Engineer: The target is a Nudix hydrolase domain-containing protein, with this sequence: MSDRKIHATFECFVKKDDKYLMLHRNSDKKIMPNVWMAPGGKREQGEGLFEAAHREVMEETGLKIKNLKIRATGVGWLQDIGTEVFFHMIVADFKNGEVIDSPDGELRWLTVDEIKKLPNLLAEFSSEILDHIFGDKKNVISYKAIYDHGNHMVEFTLEKN

The starting minibinder is: GKRRFPLLLTEEEMERLMEAVKQLEQAFQEEYRTSPDPGVREAAFDRMMAAAYARYLLKKQYYKGKRQ

Predicted complex (target, then binder):
């Protein structure tokens, strides 16, 4: 039986007042170049999910965060590069720090309405999904997303709970 | 405004500094993951985060310079 490779990834939406921190990924990124997403990255071997979120948000933005909550999980499939992703989406509160620049792209504090209007927002972030992730209901949703290339989603399934 | 300190480093010096800080971050993260003592784990976590912040500052300057 061949070994299956799955990348463990996460995104962490940092909330400050009525805004969330979004990252416009640089054009030289291998995965999702030029796409608006939240700060995030790979969870390393042996690393806890919230441990990784604290580390990656600090490395990418210079911010400390608190009150981390899992809001979504699921799988992504990037057909063109053969990459399977098991992901978590976290929402956290801003604790302290100042965002000016990021080594990974452009950072902006945006309201939910502004996020919904972004060009080249990650295709799975429909208004319904964003409203759940940022809304008052506390259950965790699970979905599958299949991309054939870049930010071009060809399948999306919100899993039955 | 906050006081600023200019630091002029060659590209090679920046790369060496970034690598050194990355190694420190990894060492503190390993201590955090493996220590049985909660107090030692908390201190290691704080030090890991300090190293992560240093990496943020260095990477921001390094890649800004390379994109110009």
């Amino acid at each position: 039986m061949s070994d299956r490779k799955i990348h463990a990834t996460f995104e962490c939406f940092v909330k400050k007042d009525d805004k969330y921190l979004m990252l416009h990924r640089n054009s030289d990124k291998k995965i999702m170049p030029n796409v608006w997403m939240a700060p995030g990255g790979k969870r390393e071997q042996g690393e806890g999910l919230f441990e990784a979120a604290h580390r990656e948000v600090m490395e990418e933005t210079g911010l400390k965060i608190k009150n981390l909550k899992i809001r979504a999980t699921g799988v992504g499939w990037l057909q063109d590069i053969g990459t399977e992703v098991f992901f978590h989406m976290i929402v956290a509160d801003f604790k302290n720090g100042e965002v000016i620049d990021s080594p990974d792209g452009e950072l902006r504090w945006l309201t939910v309405d502004e996020i919904k209007k972004l060009p080249n927002l990650l295709a799975e972030f429909s208004s319904e999904i964003l409203d759940h992730i940022f809304g008052d209901k506390k259950n965790v949703i699970s979905y599958k997303a299949i991309y054939d290339h870049g930010n071009h989603m060809v399948e999306f399934t919100l899993e039955k709970n | 405004g906050k006081r600023r300190f200019p630091l002029l480093l060659t590209e090679e010096e920046m790369e060496r500094l970034m690598e050194a800080v990355k190694q420190l971050e990894q060492a503190f993260q390993e201590e955090y993951r493996t220590s049985p003592d909660p107090g030692v784990r908390e201190a290691a976590f704080d030090r890991m985060m300090a190293a992560a912040y240093a990496r943020y500052l260095l990477k921001k300057q390094y890649y800004k310079g390379k994109r110009q």

Analyst: All structures and binding outcomes here are computed predictions, not measurements.

Engineer: Is predicted binding diminished in the binder's R33K+Y53L variant?

Analyst: Yes, greatly. Binder R33, in the first helix, rests against target G46 and E51, while Y53, in the second, covers target M58 and G62. Lysine keeps the charge and leucine stays hydrophobic, but both lose a flat group that may help the fit. The variant has no reliable placement, and the two effects can't be separated.

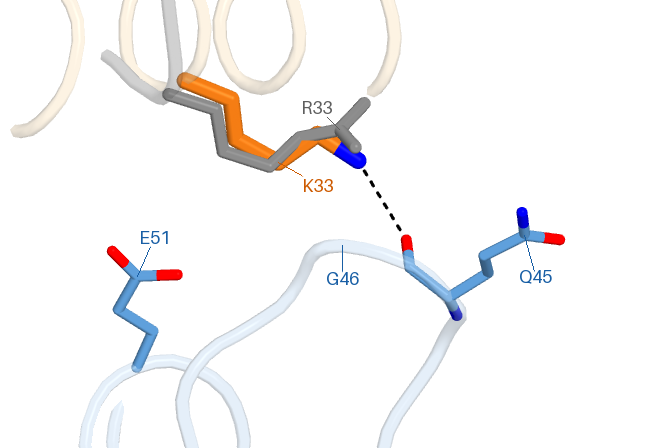
R33K near target G46 and E51, with the old side chain gray, the new one orange and target residues blue. Here and below, any dashes link polar atoms that lie close in one sampled model; some don't hold up in repeat predictions, and the text doesn't count them.

Engineer: Will the target be bound less tightly after Y56N?

Analyst: Yes, far less tightly, by prediction. Binder Y56 lies along target E59 through G62 and hydrogen-bonds to the backbone of target T61 and D101. With asparagine, the complex becomes uncertain. A short polar side chain probably can't replace those contacts in this setting.

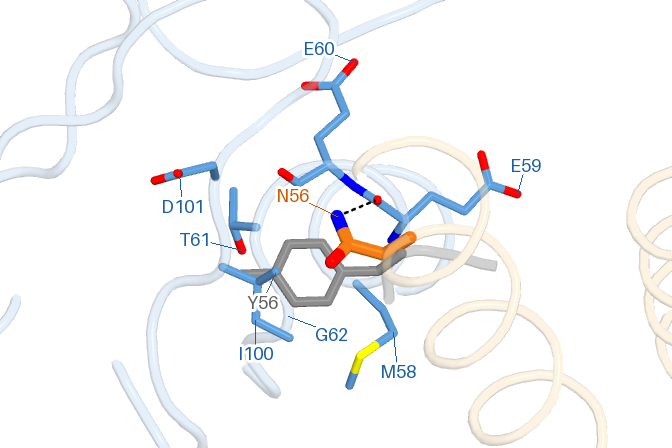
Y56N with target E59, E60, T61, G62 and D101.

Engineer: Might Y32W+Y56A+K59R be expected to bind more poorly?

Analyst: Yes, much poorer binding is expected. Binder Y32 touches target E51, and binder K59 touches target P103. Both are enlarged while position 56 loses its ring. No dependable arrangement emerges, so I can't single out a cause.

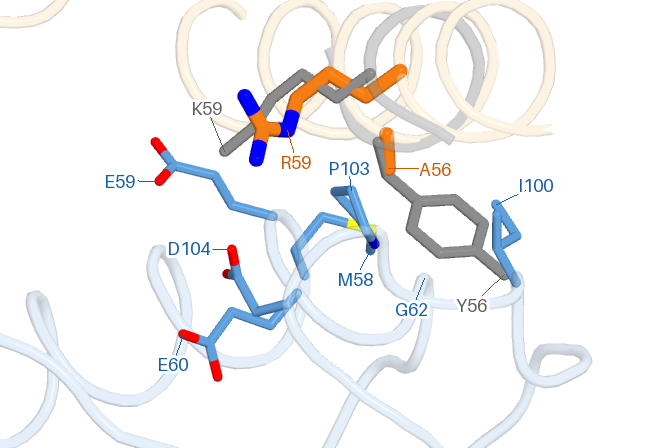
Y56A+K59R with target E59, G62, P103 and D104.

Engineer: Is Y53F+R67H predicted to be the better binder?

Analyst: No, it is predicted worse. Binder F53 still meets target M58 and G62, but H67 has no lasting contact, whereas R67 hydrogen-bonds to the backbone of target P103. Histidine's shorter reach may be the cost, though the missing tyrosine hydroxyl could matter too.

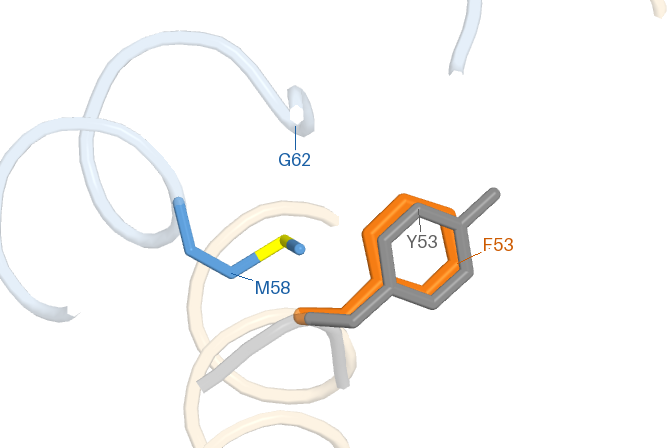
Y53F beside target M58 and G62.

Engineer: Does Q29D+F45L bind less or more avidly than the baseline?

Analyst: Far less avidly, the prediction says, and its position on the target is unresolved. Binder Q29 hydrogen-bonds to target E47 and E51, and F45 leans on target H54. Aspartate would put negative charge beside those glutamates, and leucine removes a ring from beside the histidine. Either could hurt.

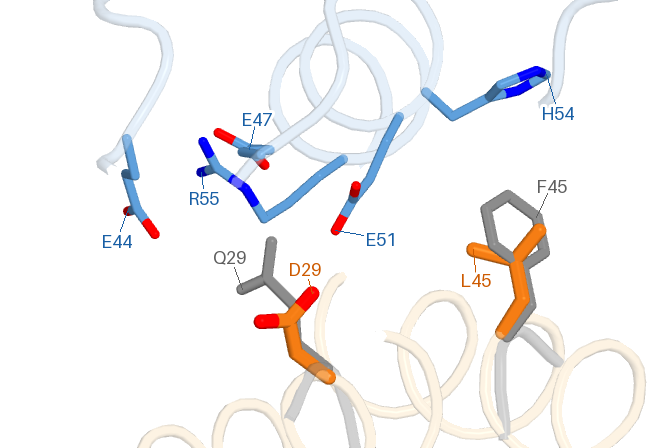
Q29D+F45L laid onto the earlier design's pose, near target E47, E51 and H54.

Engineer: Is predicted binding diminished with M49S+Y53V+Y56L?

Analyst: Yes, severely. These residues run along one face of the binder's second helix, with M49 against target H54 and M58, and the tyrosines covering target M58 through G62. Shrinking them together plausibly removes too much contact surface, though no trustworthy complex is available to confirm that.

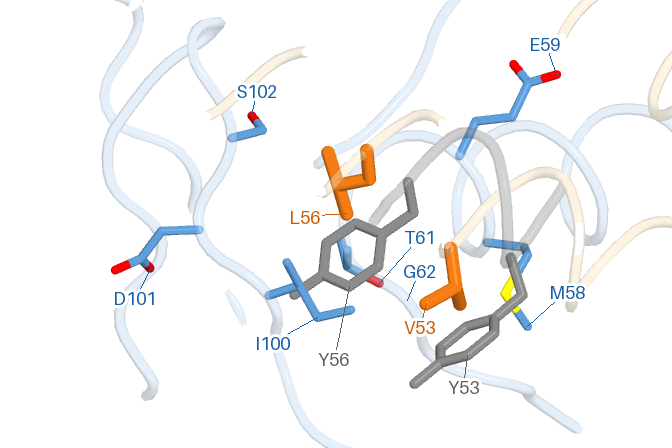
Y56L+Y53V with target M58, E59, T61 and G62.

Engineer: Will the target be held less tightly after E25Y+K59Y+R67K?

Analyst: Yes, much less tightly in the prediction. Binder E25 touches target R55, although it also sits near the like-charged target E59. Binder K59 and R67 both meet target P103. The variant trades charges for bulky rings and shortens residue 67, but it docks too uncertainly to show which change matters.

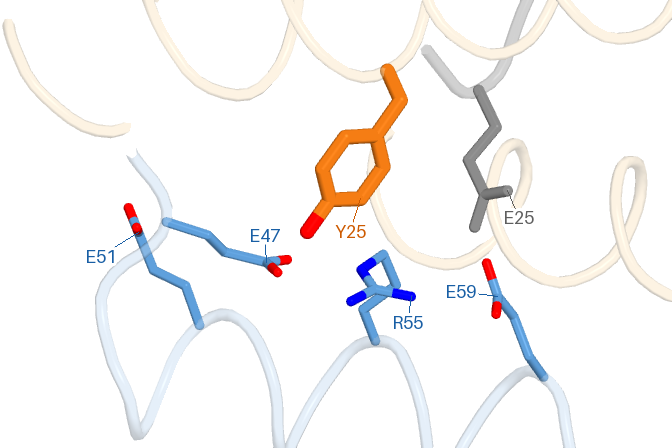
E25Y near target R55 and E59.

Engineer: Might Y56A+K59R+Y63W be expected to bind more poorly?

Analyst: No, it should bind better, and it becomes the baseline. Binder A56 keeps contact only with target E59. Binder R59 stays against target P103 and adds a salt bridge to target D104, while W63 settles on that proline, which Y63 only grazes. Binder Y53 leaves target G62 and, along with binder L57 and K60, reaches target I100. Removing the tyrosine at 56 may let the helix sit differently.

Y56A+K59R also appears in the much weaker candidate with Y32W, so the accompanying mutation matters. Y32W may harm, Y63W may help, or both.

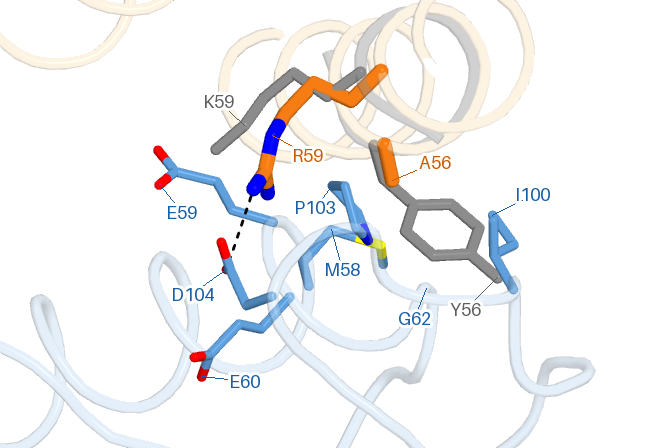
Y56A+K59R with target E59, I100, P103 and D104.

Engineer: Is Q29Y+Y32K predicted to be the better binder?

Analyst: No, it is predicted far worse, with no convincing binding mode. In the baseline, binder Q29 hydrogen-bonds to target E47 and E51, and Y32 touches target E51. Lysine might seem suited to this acidic patch, but tyrosine at 29 may be unable to reproduce the glutamine's bonds. Neither mutation is isolated.

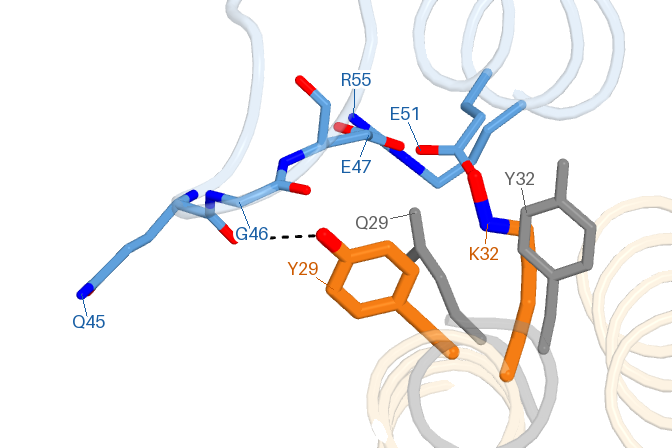
Q29Y+Y32K near target E47 and E51.

Engineer: Does Q29L+M49S+Y53Q bind less or more avidly than the baseline?

Analyst: Far less avidly, as modelled. Leucine can't make binder Q29's hydrogen bonds. Meanwhile, polar side chains replace binder M49, against target H54 and M58, and Y53, against target M58 and I100. The chemistry looks mismatched at both patches, but that is inference, since the variant finds no settled position.

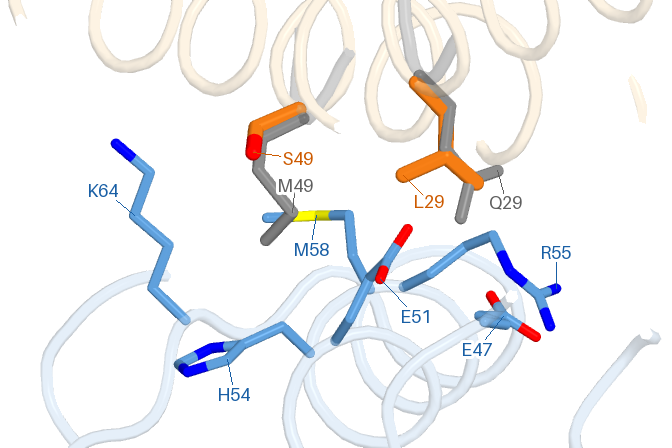
Q29L+M49S laid onto the earlier design's pose, near target E47, E51, H54 and M58.

Engineer: Is predicted binding diminished in the Y32H+A56G variant?

Analyst: Yes, sharply. Histidine offers target E51 a smaller ring, and glycine removes the methyl group touching target E59. Glycine also tends to destabilize helices, which could contribute. The modelled complex is too doubtful to distinguish these explanations.

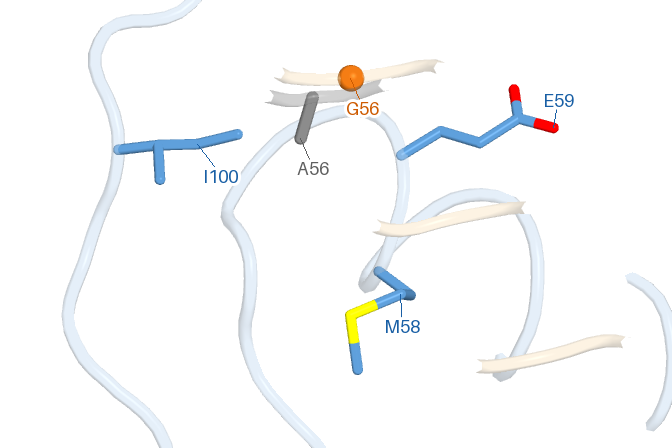
A56G near target M58, E59 and I100.

Engineer: Will the target be bound less tightly after M48W+R55Y?

Analyst: No, more tightly by prediction, so both mutations join the baseline. Binder M48 has no consistent contact, whereas W48 spreads across target E51, H54 and R55. Binder Y55 lies against target E59, giving up the arginine's salt bridge, but binder K22 now pairs with that glutamate, despite being near the positive target R55.

Binder R33 also gains a hydrogen bond to the backbone of target G46, while binder Y32 leaves target E51 and binder K60 leaves target I100. The tryptophan's broad surface is a plausible source of the gain, although the mutations aren't tested separately.

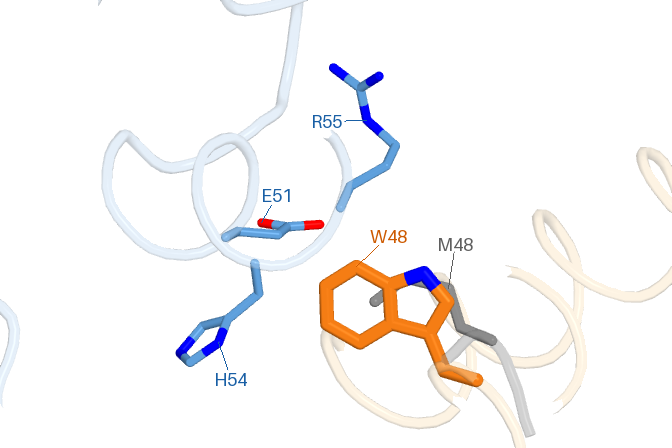
M48W with target E51, H54 and R55.

Engineer: Might K22R+M49L be expected to bind more poorly?

Analyst: Yes, poorer binding is expected. Binder R22 keeps the salt bridge to target E59 and remains near target R55. Binder L49 touches target H54, M58 and K64, just as methionine does. The contacts don't explain this loss.

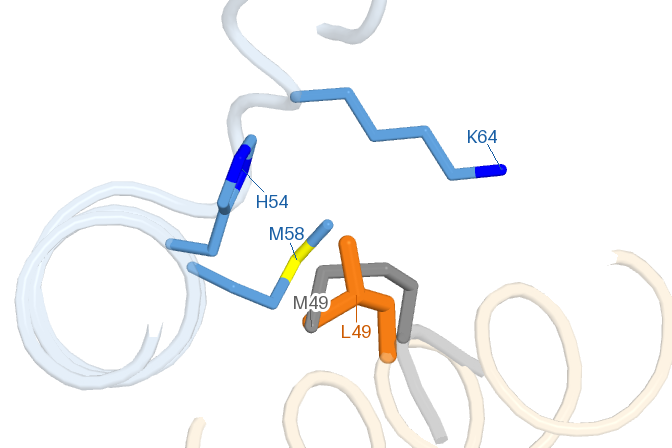
M49L beside target H54, M58 and K64.

Engineer: Is E25L predicted to be the better binder?

Analyst: No, it is predicted far worse. Leucine removes the like-charge pairing with target E59 and sits against target R55 and E59, while the distant binder R67 loses its hydrogen bond to the backbone of target P103. A nonpolar side chain may suit these charged neighbors poorly, and the glutamate may help balance the target's arginine. An apparent repulsion isn't always worth removing.

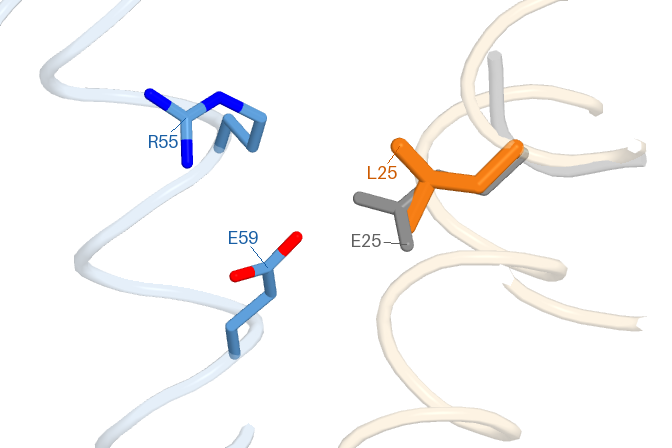
E25L with target R55 and E59.

Engineer: Does Q29H bind less or more avidly than the baseline?

Analyst: Less avidly, according to the prediction. Binder H29 still hydrogen-bonds to target E51, but merely touches target E47. Binder W48 also loses target H54, and new contacts from binder R33 to target E51 and binder K60 to target I100 apparently don't compensate. Glutamine's flexible amide seems better suited to bridging the glutamates, consistent with the other replacements here.

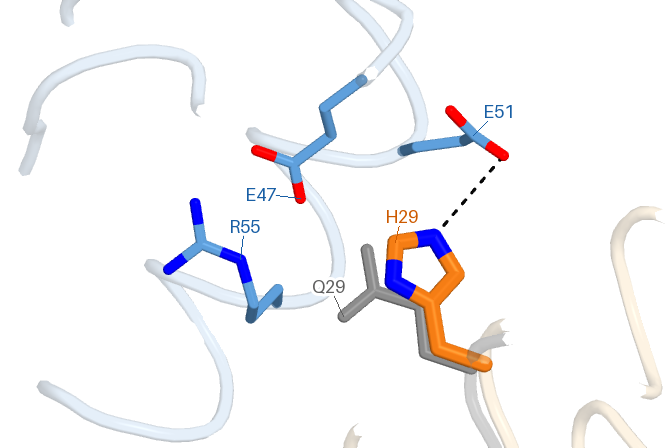
Q29H near target E47, E51 and R55.

Engineer: Is predicted binding diminished in the K60V variant?

Analyst: No, it is enhanced, and the mutation is kept. Binder K60 touches target D101 and forms a salt bridge with it. Valine keeps the contact without the charge and adds target I100. Binder R67 loses both its salt bridge to target D28 and its hydrogen bond to the backbone of target P103. A compact hydrophobic group beside the isoleucine appears to outweigh those losses.

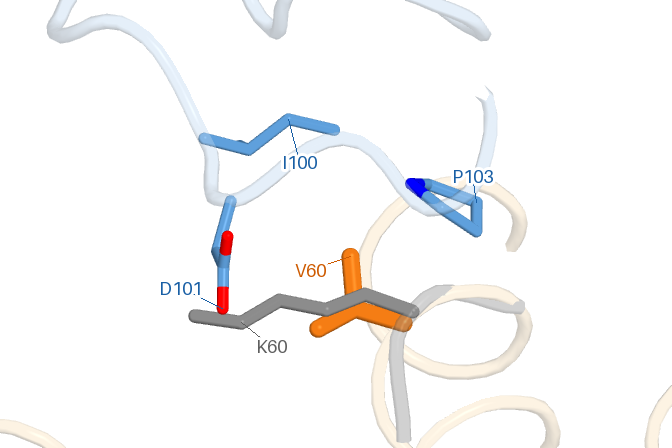
K60V with target I100, D101 and P103.

Engineer: Which design comes out best overall?

Analyst: The one carrying M48W+R55Y+Y56A+K59R+K60V+Y63W. It is predicted to bind far better than the start, with a confidently modelled interface. Its sequence is: GKRRFPLLLTEEEMERLMEAVKQLEQAFQEEYRTSPDPGVREAAFDRWMAAAYAYALLRVQYWKGKRQ

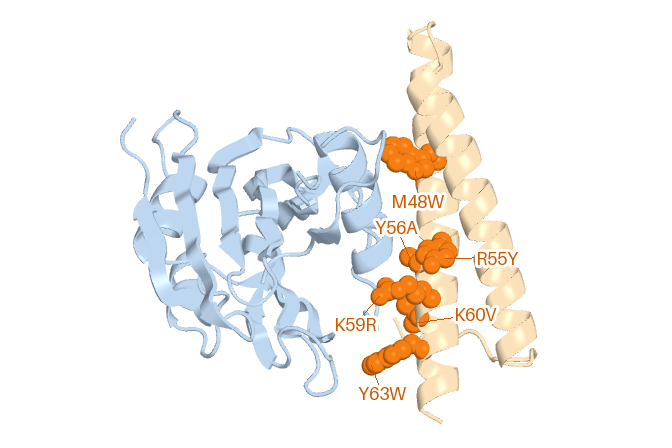
The whole final complex, with the target pale blue, the binder pale orange and side chains that differ from the start as orange spheres.

Engineer: What does this target want from a binder?

Analyst: The predictions favor a hydrophobic and aromatic face along the target helix bearing H54 and M58, supplied by binder F45, W48, M49, A52 and Y53, with binder Y55 and a small A56 against target E59. At the target's loop, they favor a compact hydrophobe at binder 60 beside target I100, tryptophan at binder 63 on target P103, and arginine at binder 59 reaching target D104.

Polar partners surround that face. Binder Q29 bridges target E47 and E51, binder R33 engages target G46 and E51, and binder K22 pairs with target E59. Binder D46 pairs with target K64, and binder K64 with target D101.

The predictions argue against replacing binder Q29, making binder E25 hydrophobic, or putting asparagine at binder 56. They also discourage changing binder Y32 or shrinking binder M49 and Y53, though that evidence comes only from combined mutations. The clearest single-mutation gain in predicted binding trades a salt bridge for hydrophobic contact, so each charge needs judging by its surroundings.